# Nanobody mutations at a helix-and-loop surface of succinate dehydrogenase assembly factor 2

The target is succinate dehydrogenase assembly factor 2 from Rhodospirillales, possibly a single domain of the full protein. The site spans several helical stretches and the loops beside them. The binder is a 112-residue nanobody with three binding loops, CDR1 to CDR3. All structures and outcomes here are model predictions, unverified by experiment.

Target sequence: MTGDQISADEAGLRRRLLFQSKHRGVKELDLILGRFAEAHLSQFHMAALQQFAVLLGEPDPDIYDWLVGRVPLPARLQNPVTGLLLDFTNREKTAL

Starting design: EVQLVESGGGLVQAGGSLRLSCVASGIILDMDFMAWYRQPPGNERDWVATILNDDIGYADSVKGRFTVSRDNAKNTLYLQMNSLEPEDTATYYCWDVGKQIWGQGTLVTVSS

Modelled complex:
């Protein structure tokens, strides 16, 4: 895969994940995930995009419980992206 | 050619502290999106901590004990490790998340 194809694949995945982040259909998730994606997704390359995609593929009730701290994030999901997301979420809640 | 070089590992007693350094060399001068991983003997690499610009995240197992920081003037990423436990024994790697480059690793051994 050439460098141009890798960049195109990343750009496509980034656009899809941005859309998915903003269109969960749950008000709190749309706000938190959407703002996180807008703040950071442009700096994510394939590995980070894939980590975010795995999180976004989890059920919305589970994602919500992890972000509000009701349930600990499973070890399998602890990675650079989710670490940043939990930190982001805590700062957004505090700023309210 | 870009290289990441970790240092500061060693043998330390439980409860002790170590400060790891990761120095970037070559033509790459920014360390905006960096992470620390560790590989316990006989195990897979586990995420430890991440810094993206001013945003920082930690794995649950190290939260409150480890602190990541960066000195852009020195192209250096740091990991301050306090209250070390035998379970922290591992080879520690820095990882440039944006450029997808690993360092060579530095061994930390925590003895009881």
């Amino acid at each position: 895969m050439t460098g141009d194809q890798i960049s195109a694949d990343e750009a496509g995945l980034r656009r899809r994940l941005l859309f998915q982040s903003k269109h969960r259909g749950v008000k709190e998730l749309d706000l938190i995930l959407g703002r996180f994606a807008e703040a950071h997704l442009s700096q994510f390359h394939m590995a980070a995009l894939q980590q975010f995609a795995v999180l976004l593929g989890e059920p919305d009730p589970d994602i919500y419980d992890w972000l509000v701290g009701r349930v600990p994030l499973p070890a399998r999901l602890q990675n650079p992206v989710t670490g940043l997301l939990l930190d982001f979420t805590n700062r957004e809640k505090t700023a309210l | 050619e870009v290289q990441l070089v970790e240092s500061g590992g060693g043998l330390v007693q439980a409860g002790g502290s170590l400060r790891l350094s990761c120095v970037a060399s070559g033509i790459i001068l920014d360390m905006d999106f960096m992470a620390w991983y560790r590989q316990p003997p006989g195990n897979e690499r586990d995420w430890v901590a991440t810094i993206l610009n001013d945003d920082i995240g930690y794995a649950d197992s190290v939260k409150g004990r480890f602190t990541v920081s960066r000195d852009n003037a020195k192209n250096t990423l740091y990991l301050q490790m306090n209250s070390l436990e035998p379970e922290d024994t591992a080879t520690y790697y820095c990882w440039d998340v944006g450029k997808q480059i690993w360092g060579q690793g530095t061994l930390v051994t925590v003895s009881s």

Residues are numbered sequentially along each chain, without an antibody numbering scheme. Initially, the nanobody's framework meets the target through Tyr37, Trp47 and Asp60, around target residues Gln78 to Gly83. CDR1 and CDR2 cover the target's Leu84 and reach across to its His40, Gln43 and Phe44. Each candidate is built from the best design so far and compared with it.

## CDR3 and CDR2 at the edges of the site

The first candidate carries Q100I in CDR3, where Gln100 only grazes the target's His45 and Ala47. The sequence containing Q100I is predicted to bind more loosely, so the starting design stays. Ile100 rests against Ala47, and binder Val97 gains contact with target Pro80. The added packing does not explain the decline, although this edge may prefer a polar side chain.

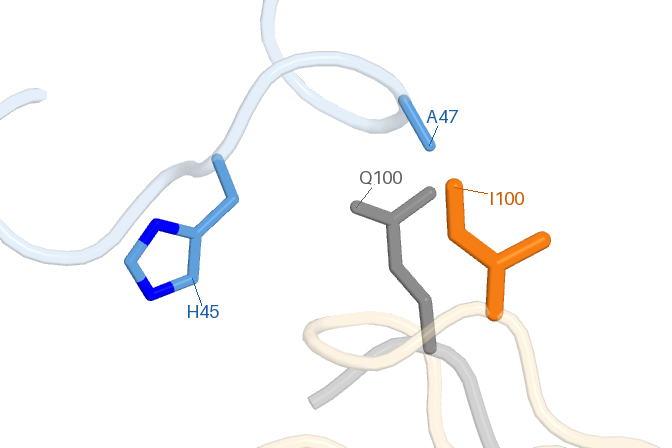
Q100I beside target His45 and Ala47, with the old side chain in gray, the new one in orange and target residues in blue. Each close-up shows one of several predicted models, with close polar atoms joined by dashes; the text follows the consensus of the predictions, so the two can differ.

The next candidate pairs Q100E with G57S in CDR2, where Gly57 lightly brushes the target's Gly83 and Leu84. Following these mutations, the nanobody is expected to bind more strongly, and both are carried forward. Ser57 packs against Gly83, Glu100 touches target Ala47 and hydrogen-bonds to its backbone, and binder Trp95 gains contact with target Pro80. These gains apparently outweigh the loss of hydrogen bonds from binder Asp55 to target His40 and from binder Asp60 to the backbone of target Gln78. Asp55 also no longer sits close to the like-charged target Asp87. Neither mutation can be credited alone.

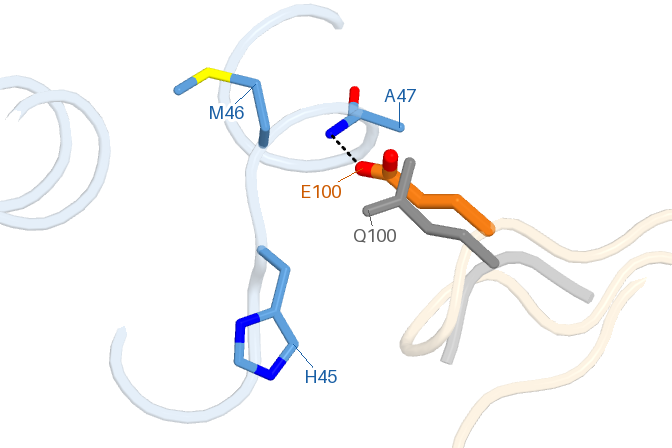
Q100E with target His45, Met46 and Ala47.

## The binder's contact with target Gln43

N53K replaces a CDR2 asparagine that hydrogen-bonds to the target's Gln43, while V97I enlarges a CDR3 valine lying against the target's Pro80. Our calculations indicate that the pair strongly disfavors complex formation, and it is dropped. The model finds no reliable placement for the binder. Lysine may be too long to preserve the hydrogen bond, or isoleucine may crowd the proline.

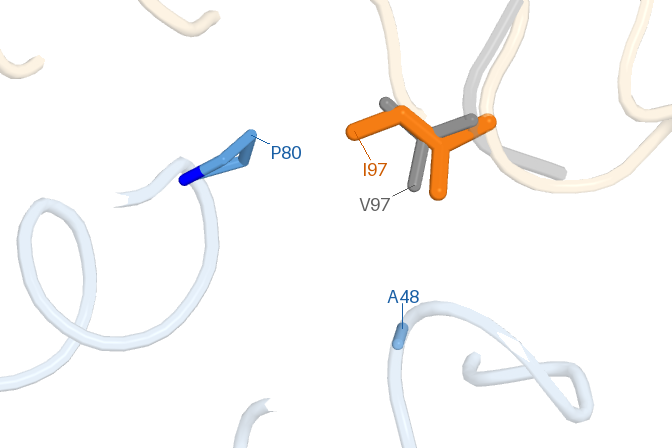
V97I with target Ala48 and Pro80.

Next under evaluation is N53L together with F33H. In CDR1, Phe33 contacts the target's Phe44, Ala48 and Leu84. The resulting nanobody is predicted to be a much looser binder than the best design so far, with no dependable pose. Leucine cannot form the side-chain hydrogen bond to Gln43, and histidine brings polarity into a hydrophobic patch, so either could be responsible.

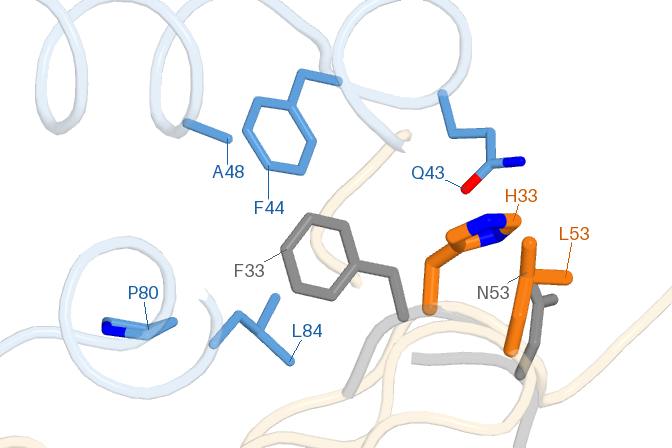
F33H and N53L with target Gln43, Phe44, Ala48, Pro80 and Leu84.

Another variant combines N53E with S57N, changing the residues that meet the target's Gln43 and Gly83. It is modelled as by far the weaker binder, its position on the target is unresolved, and it is set aside. Both side chains grow and one gains a charge, which may disturb contacts suited to shorter, neutral residues.

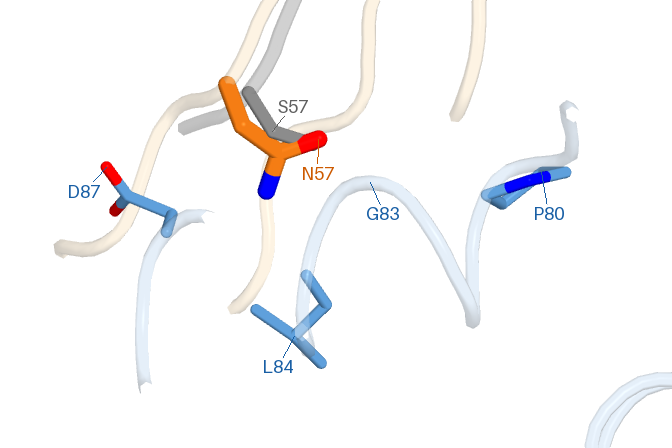
S57N with target Pro80, Gly83, Leu84 and Asp87.

## CDR1 and CDR3 at the periphery

D30N in CDR1 and K99R in CDR3 alter two residues that have no consistent contact with the target. The sequence containing both is predicted to bind more tightly and becomes the best design so far. Neither Asn30 nor Arg99 gains a stable contact, so the interface offers no direct explanation. An effect on loop shape or overall charge is possible.

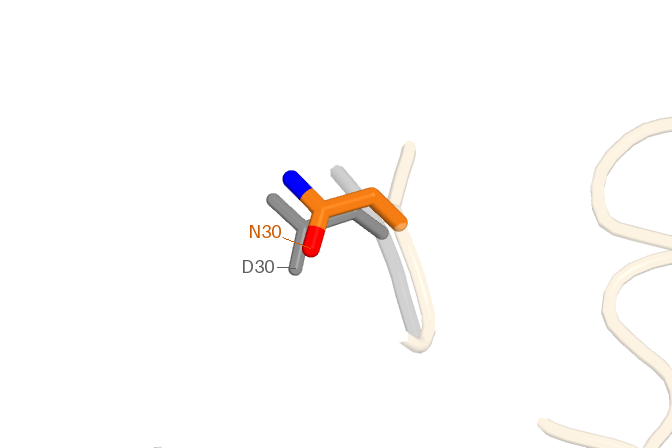
D30N, with no target residue near enough to be drawn.

## CDR2 and CDR3 along the target helices

I56D and S57M change neighboring CDR2 residues: Ile56 just reaches the target's Asp87, and Ser57 lies against its Gly83. Following these mutations, the nanobody is expected to bind far more weakly, and neither is kept. No convincing complex emerges. Asp56 could repel Asp87, and methionine may be too long for the space over Gly83.

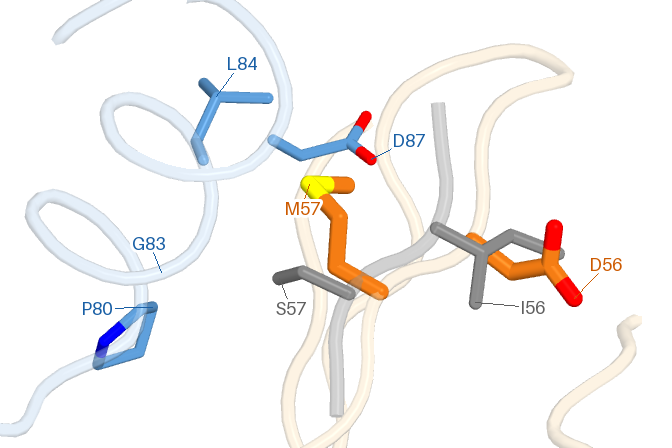
S57M and I56D with target Pro80, Gly83, Leu84 and Asp87.

L52T alone shortens a CDR2 leucine that sits against the target's His40 and Leu84. Our calculations indicate that it strongly disfavors complex formation and leaves the pose uncertain, so leucine stays. Threonine is smaller and more polar, and probably cannot supply the same hydrophobic cover for Leu84.

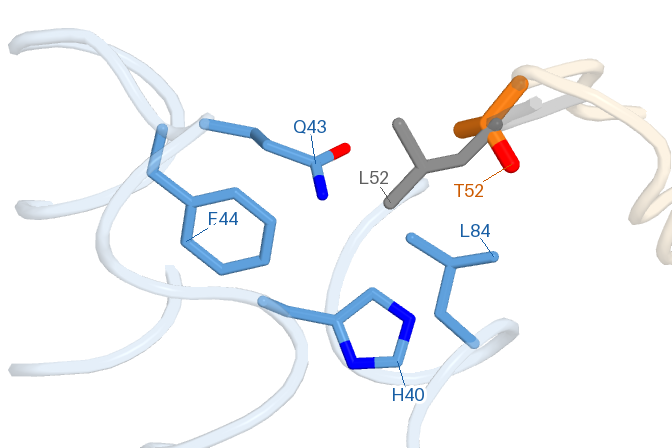
L52T with target His40, Gln43, Phe44 and Leu84.

The same leucine is next evaluated as L52R, alongside N53L at the residue bonded to target Gln43. This candidate is predicted to be a far looser binder than the best design so far, and the model cannot place it reliably. It puts a charge at a hydrophobic contact and removes a hydrogen-bonding group next door, and either could be costly.

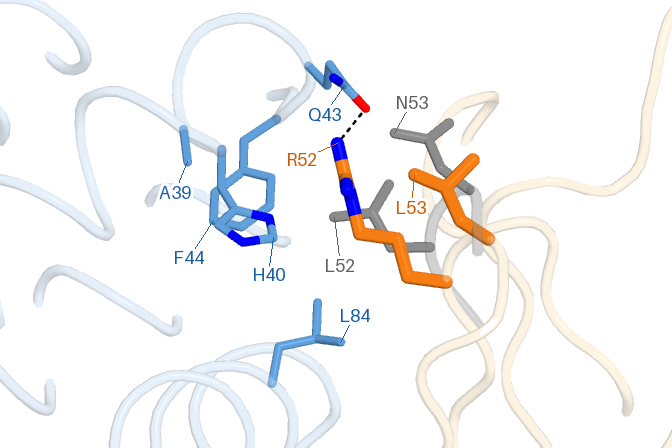
L52R and N53L with target Ala39, His40, Gln43, Phe44 and Leu84.

The G98Y variant adds an aromatic ring in CDR3, where Gly98 makes only marginal contact with the target's His45. It is computed to be much the weaker binder, lacks a credible pose and is discarded. Tyrosine is probably too bulky to fit beside this target loop.

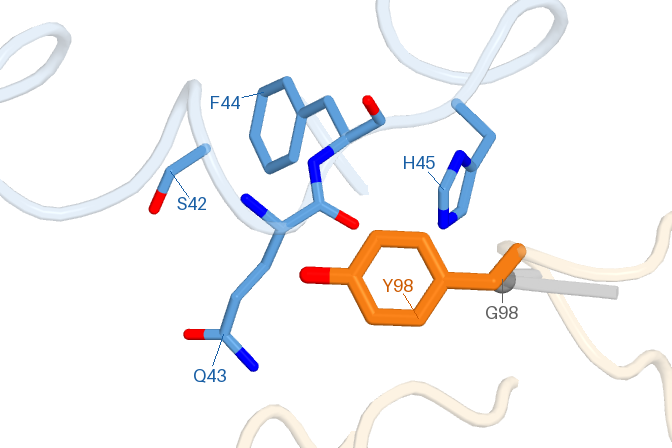
G98Y laid onto the earlier design's pose, with target Ser42, Gln43, Phe44 and His45.

## The patch around target Pro80 and Leu84

T50I changes a CDR2 threonine nestled against the target's Pro80 and Leu84. The sequence containing T50I is predicted to bind much more loosely, with no well-defined complex, and threonine stays. Although isoleucine matches the hydrophobic surroundings, its greater size may overfill the space. The lost hydroxyl could also matter to the binder's own structure.

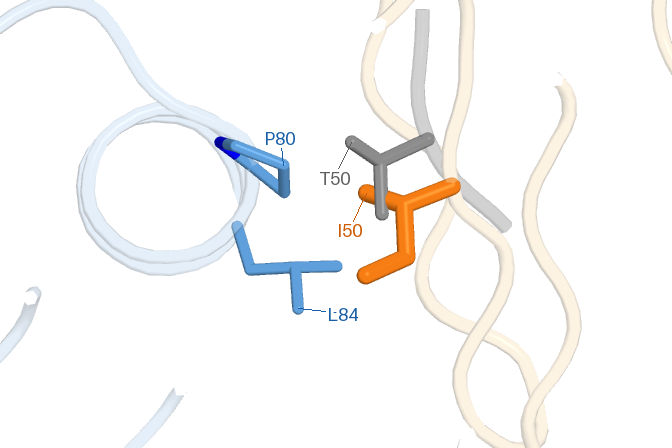
T50I with target Pro80 and Leu84.

The next candidate combines D32R in CDR1 with W95Y in CDR3. Asp32 skims the target's Gln43, while Trp95 now packs against both its Ala47 and Pro80. Following these mutations, the nanobody is expected to bind far more weakly, and both are dropped. Arg32 still only skims Gln43, and Tyr95 loses Pro80 and scarcely reaches Ala47. Binder Leu52 gains contact with Gln43, but Glu100 loses a hydrogen bond that it makes to the backbone of target Met46 in the best design so far. The smaller ring is a plausible cause, though D32R may contribute.

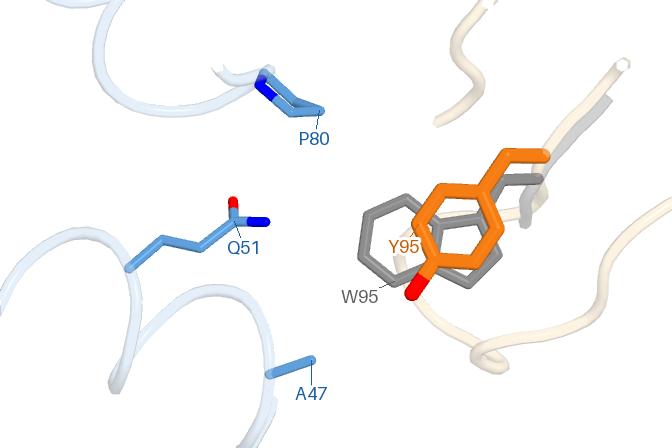
W95Y with target Ala47, Gln51 and Pro80.

F33L replaces the ring lying on the target's Phe44, Ala48 and Leu84, and S57W replaces the serine over its Gly83. Our calculations indicate that the pair strongly disfavors complex formation, giving no trustworthy pose, and it is not retained. Leucine may underfill the first site, while tryptophan may overcrowd the second.

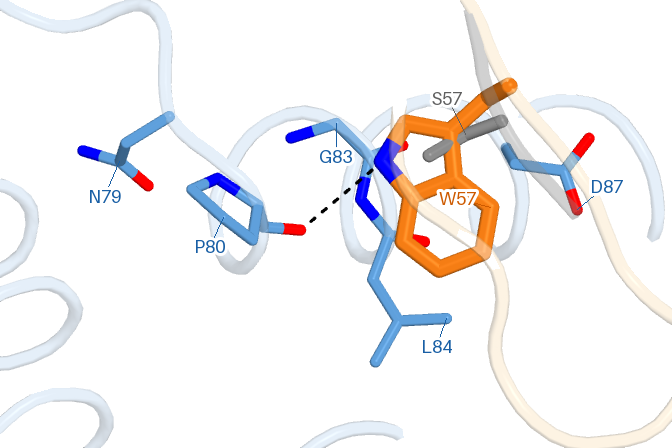
S57W with target Asn79, Pro80, Gly83, Leu84 and Asp87.

W95L is evaluated on its own, at the tryptophan spanning target Ala47 and Pro80. The result is predicted to be a much looser binder than the best design so far. Leu95 keeps no persistent contact with the target, which suggests that hydrophobicity is insufficient without the reach of the indole ring.

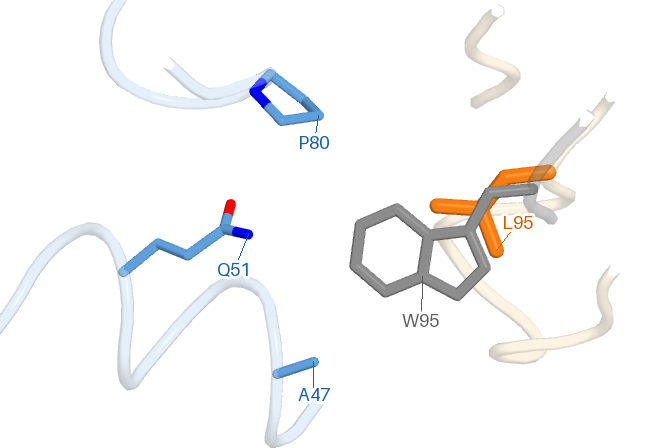
W95L with target Ala47, Gln51 and Pro80.

The W95V variant puts a short, branched side chain in place of the same tryptophan. It too is modelled as by far the weaker binder, so Trp95 stays. Val95 makes no lasting contact, and the bond from Glu100 to the target's Met46 backbone disappears. All three replacements are consistent with a gap that needs tryptophan's size.

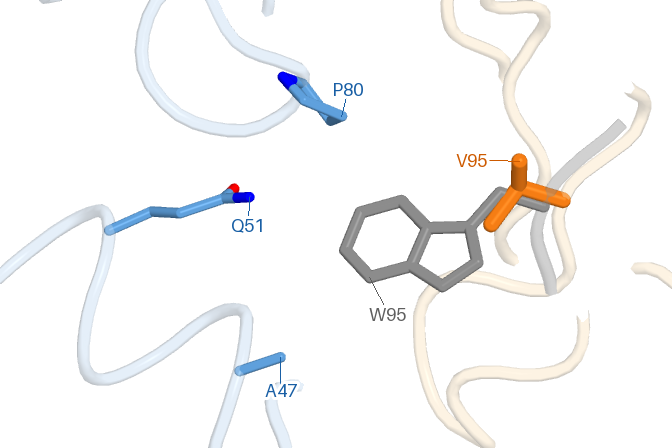
W95V with target Ala47, Gln51 and Pro80.

## The rim from target His40 to His45

G98N places a small amide side chain where Gly98 brushes the target's His45. The sequence containing G98N is predicted to bind more tightly and becomes the best design so far. Asn98 packs against His45 and hydrogen-bonds to the target backbone at Gln43 and His45. Binder Phe33 also gains contact with target Pro80, while Glu100 gives up its bond to Met46. Asparagine seems compact enough to fit where tyrosine does not, and its amide suits the exposed backbone.

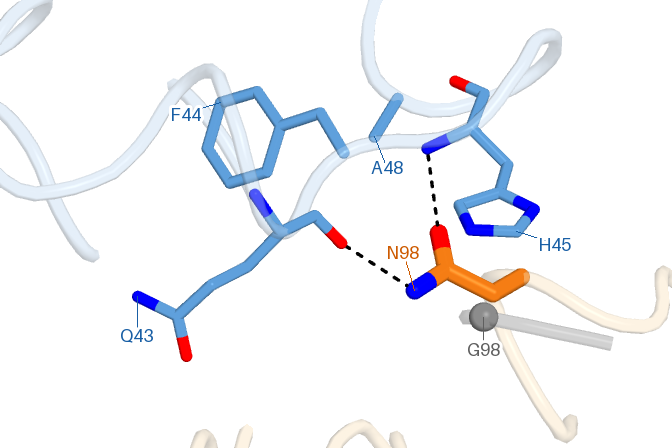
G98N with target Gln43, Phe44, His45 and Ala48.

L52D and N53P alter the leucine now resting on the target's Gln43 and Leu84 and the asparagine bonded to Gln43. Following these mutations, the nanobody is expected to bind far more weakly, with no settled pose, and they are discarded. Aspartate brings charge to a hydrophobic contact, while proline removes the amide and may distort CDR2.

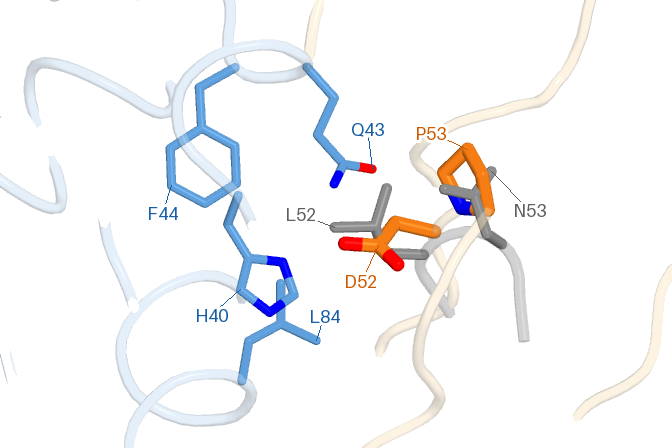
L52D and N53P with target His40, Gln43, Phe44 and Leu84.

D55Y changes a CDR2 aspartate that by now has only glancing contact with the target's His40, Leu84 and Arg91. Our calculations indicate that it is roughly neutral toward complex formation, and Asp55 is kept. Tyr55 packs against His40 and Arg91, and binder Ser57 gains hydrogen bonds to target Asp87 and the Gly83 backbone. The contacts do not explain why these additions bring no clear benefit.

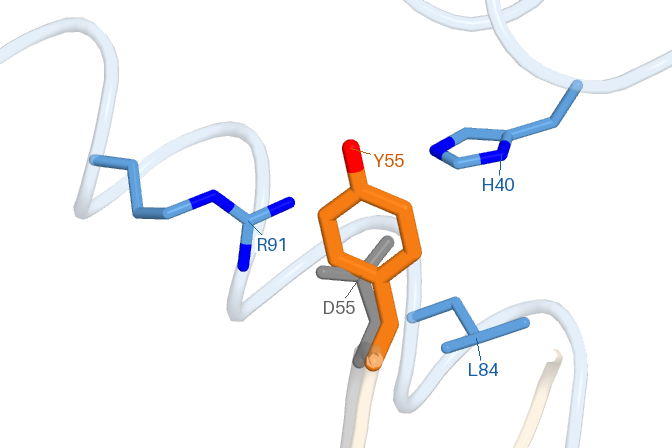
D55Y with target His40, Leu84 and Arg91.

D55H, at the same aspartate, is evaluated together with N98S, at the asparagine bonded to the target's Gln43 and His45 backbone. The result is predicted to be about as tight a binder as the best design so far, which stays unchanged. His55 touches the same residues as lightly as aspartate does. Ser98 keeps the packing against His45 without the hydrogen bonds, so a compact fit may matter more than those bonds, although the paired mutation leaves this uncertain.

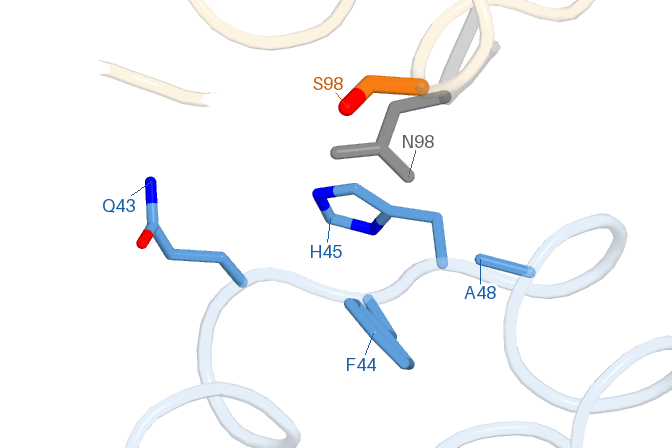
N98S with target Gln43, Phe44, His45 and Ala48.

## The complete interface

The best design overall carries D30N, G57S, G98N, K99R and Q100E. It is predicted to bind far better than the starting design, and its interface is modelled with confidence.

Final design: EVQLVESGGGLVQAGGSLRLSCVASGIILNMDFMAWYRQPPGNERDWVATILNDDISYADSVKGRFTVSRDNAKNTLYLQMNSLEPEDTATYYCWDVNREIWGQGTLVTVSS

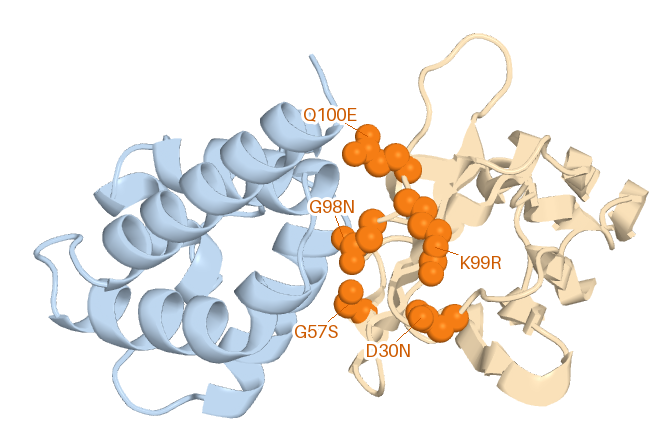
The whole final complex, with the target in pale blue, the binder in pale orange and side chains that differ from the start as orange spheres.

The predictions favor close, well-sized packing over the target's Pro80 and Leu84 and the nearby Phe44, Ala47 and Ala48. The binder supplies this through Phe33, Thr50, Leu52, Trp95 and Val97, supported by the untested framework residues Tyr37 and Trp47. Single mutations support keeping a large indole at position 95, a hydrophobic leucine at 52 and a compact threonine at 50.

Around this core, the predictions favor small polar side chains: Asn98 against the target backbone at Gln43 and His45, Asn53 at target Gln43, and Ser57 over target Gly83. Glutamate suits position 100 beside target Ala47. Evidence for Phe33, Asn53, Ser57, Val97 and Glu100 comes only from paired mutations, as does the unexplained gain with Asn30 and Arg99. Position 55 appears tolerant.

The predictions argue against shrinking Trp95, making position 52 polar or charged, placing isoleucine at 50 or 100, and adding a bulky ring at 98. Less directly, they also discourage replacing Phe33 or Asn53 and enlarging Ser57.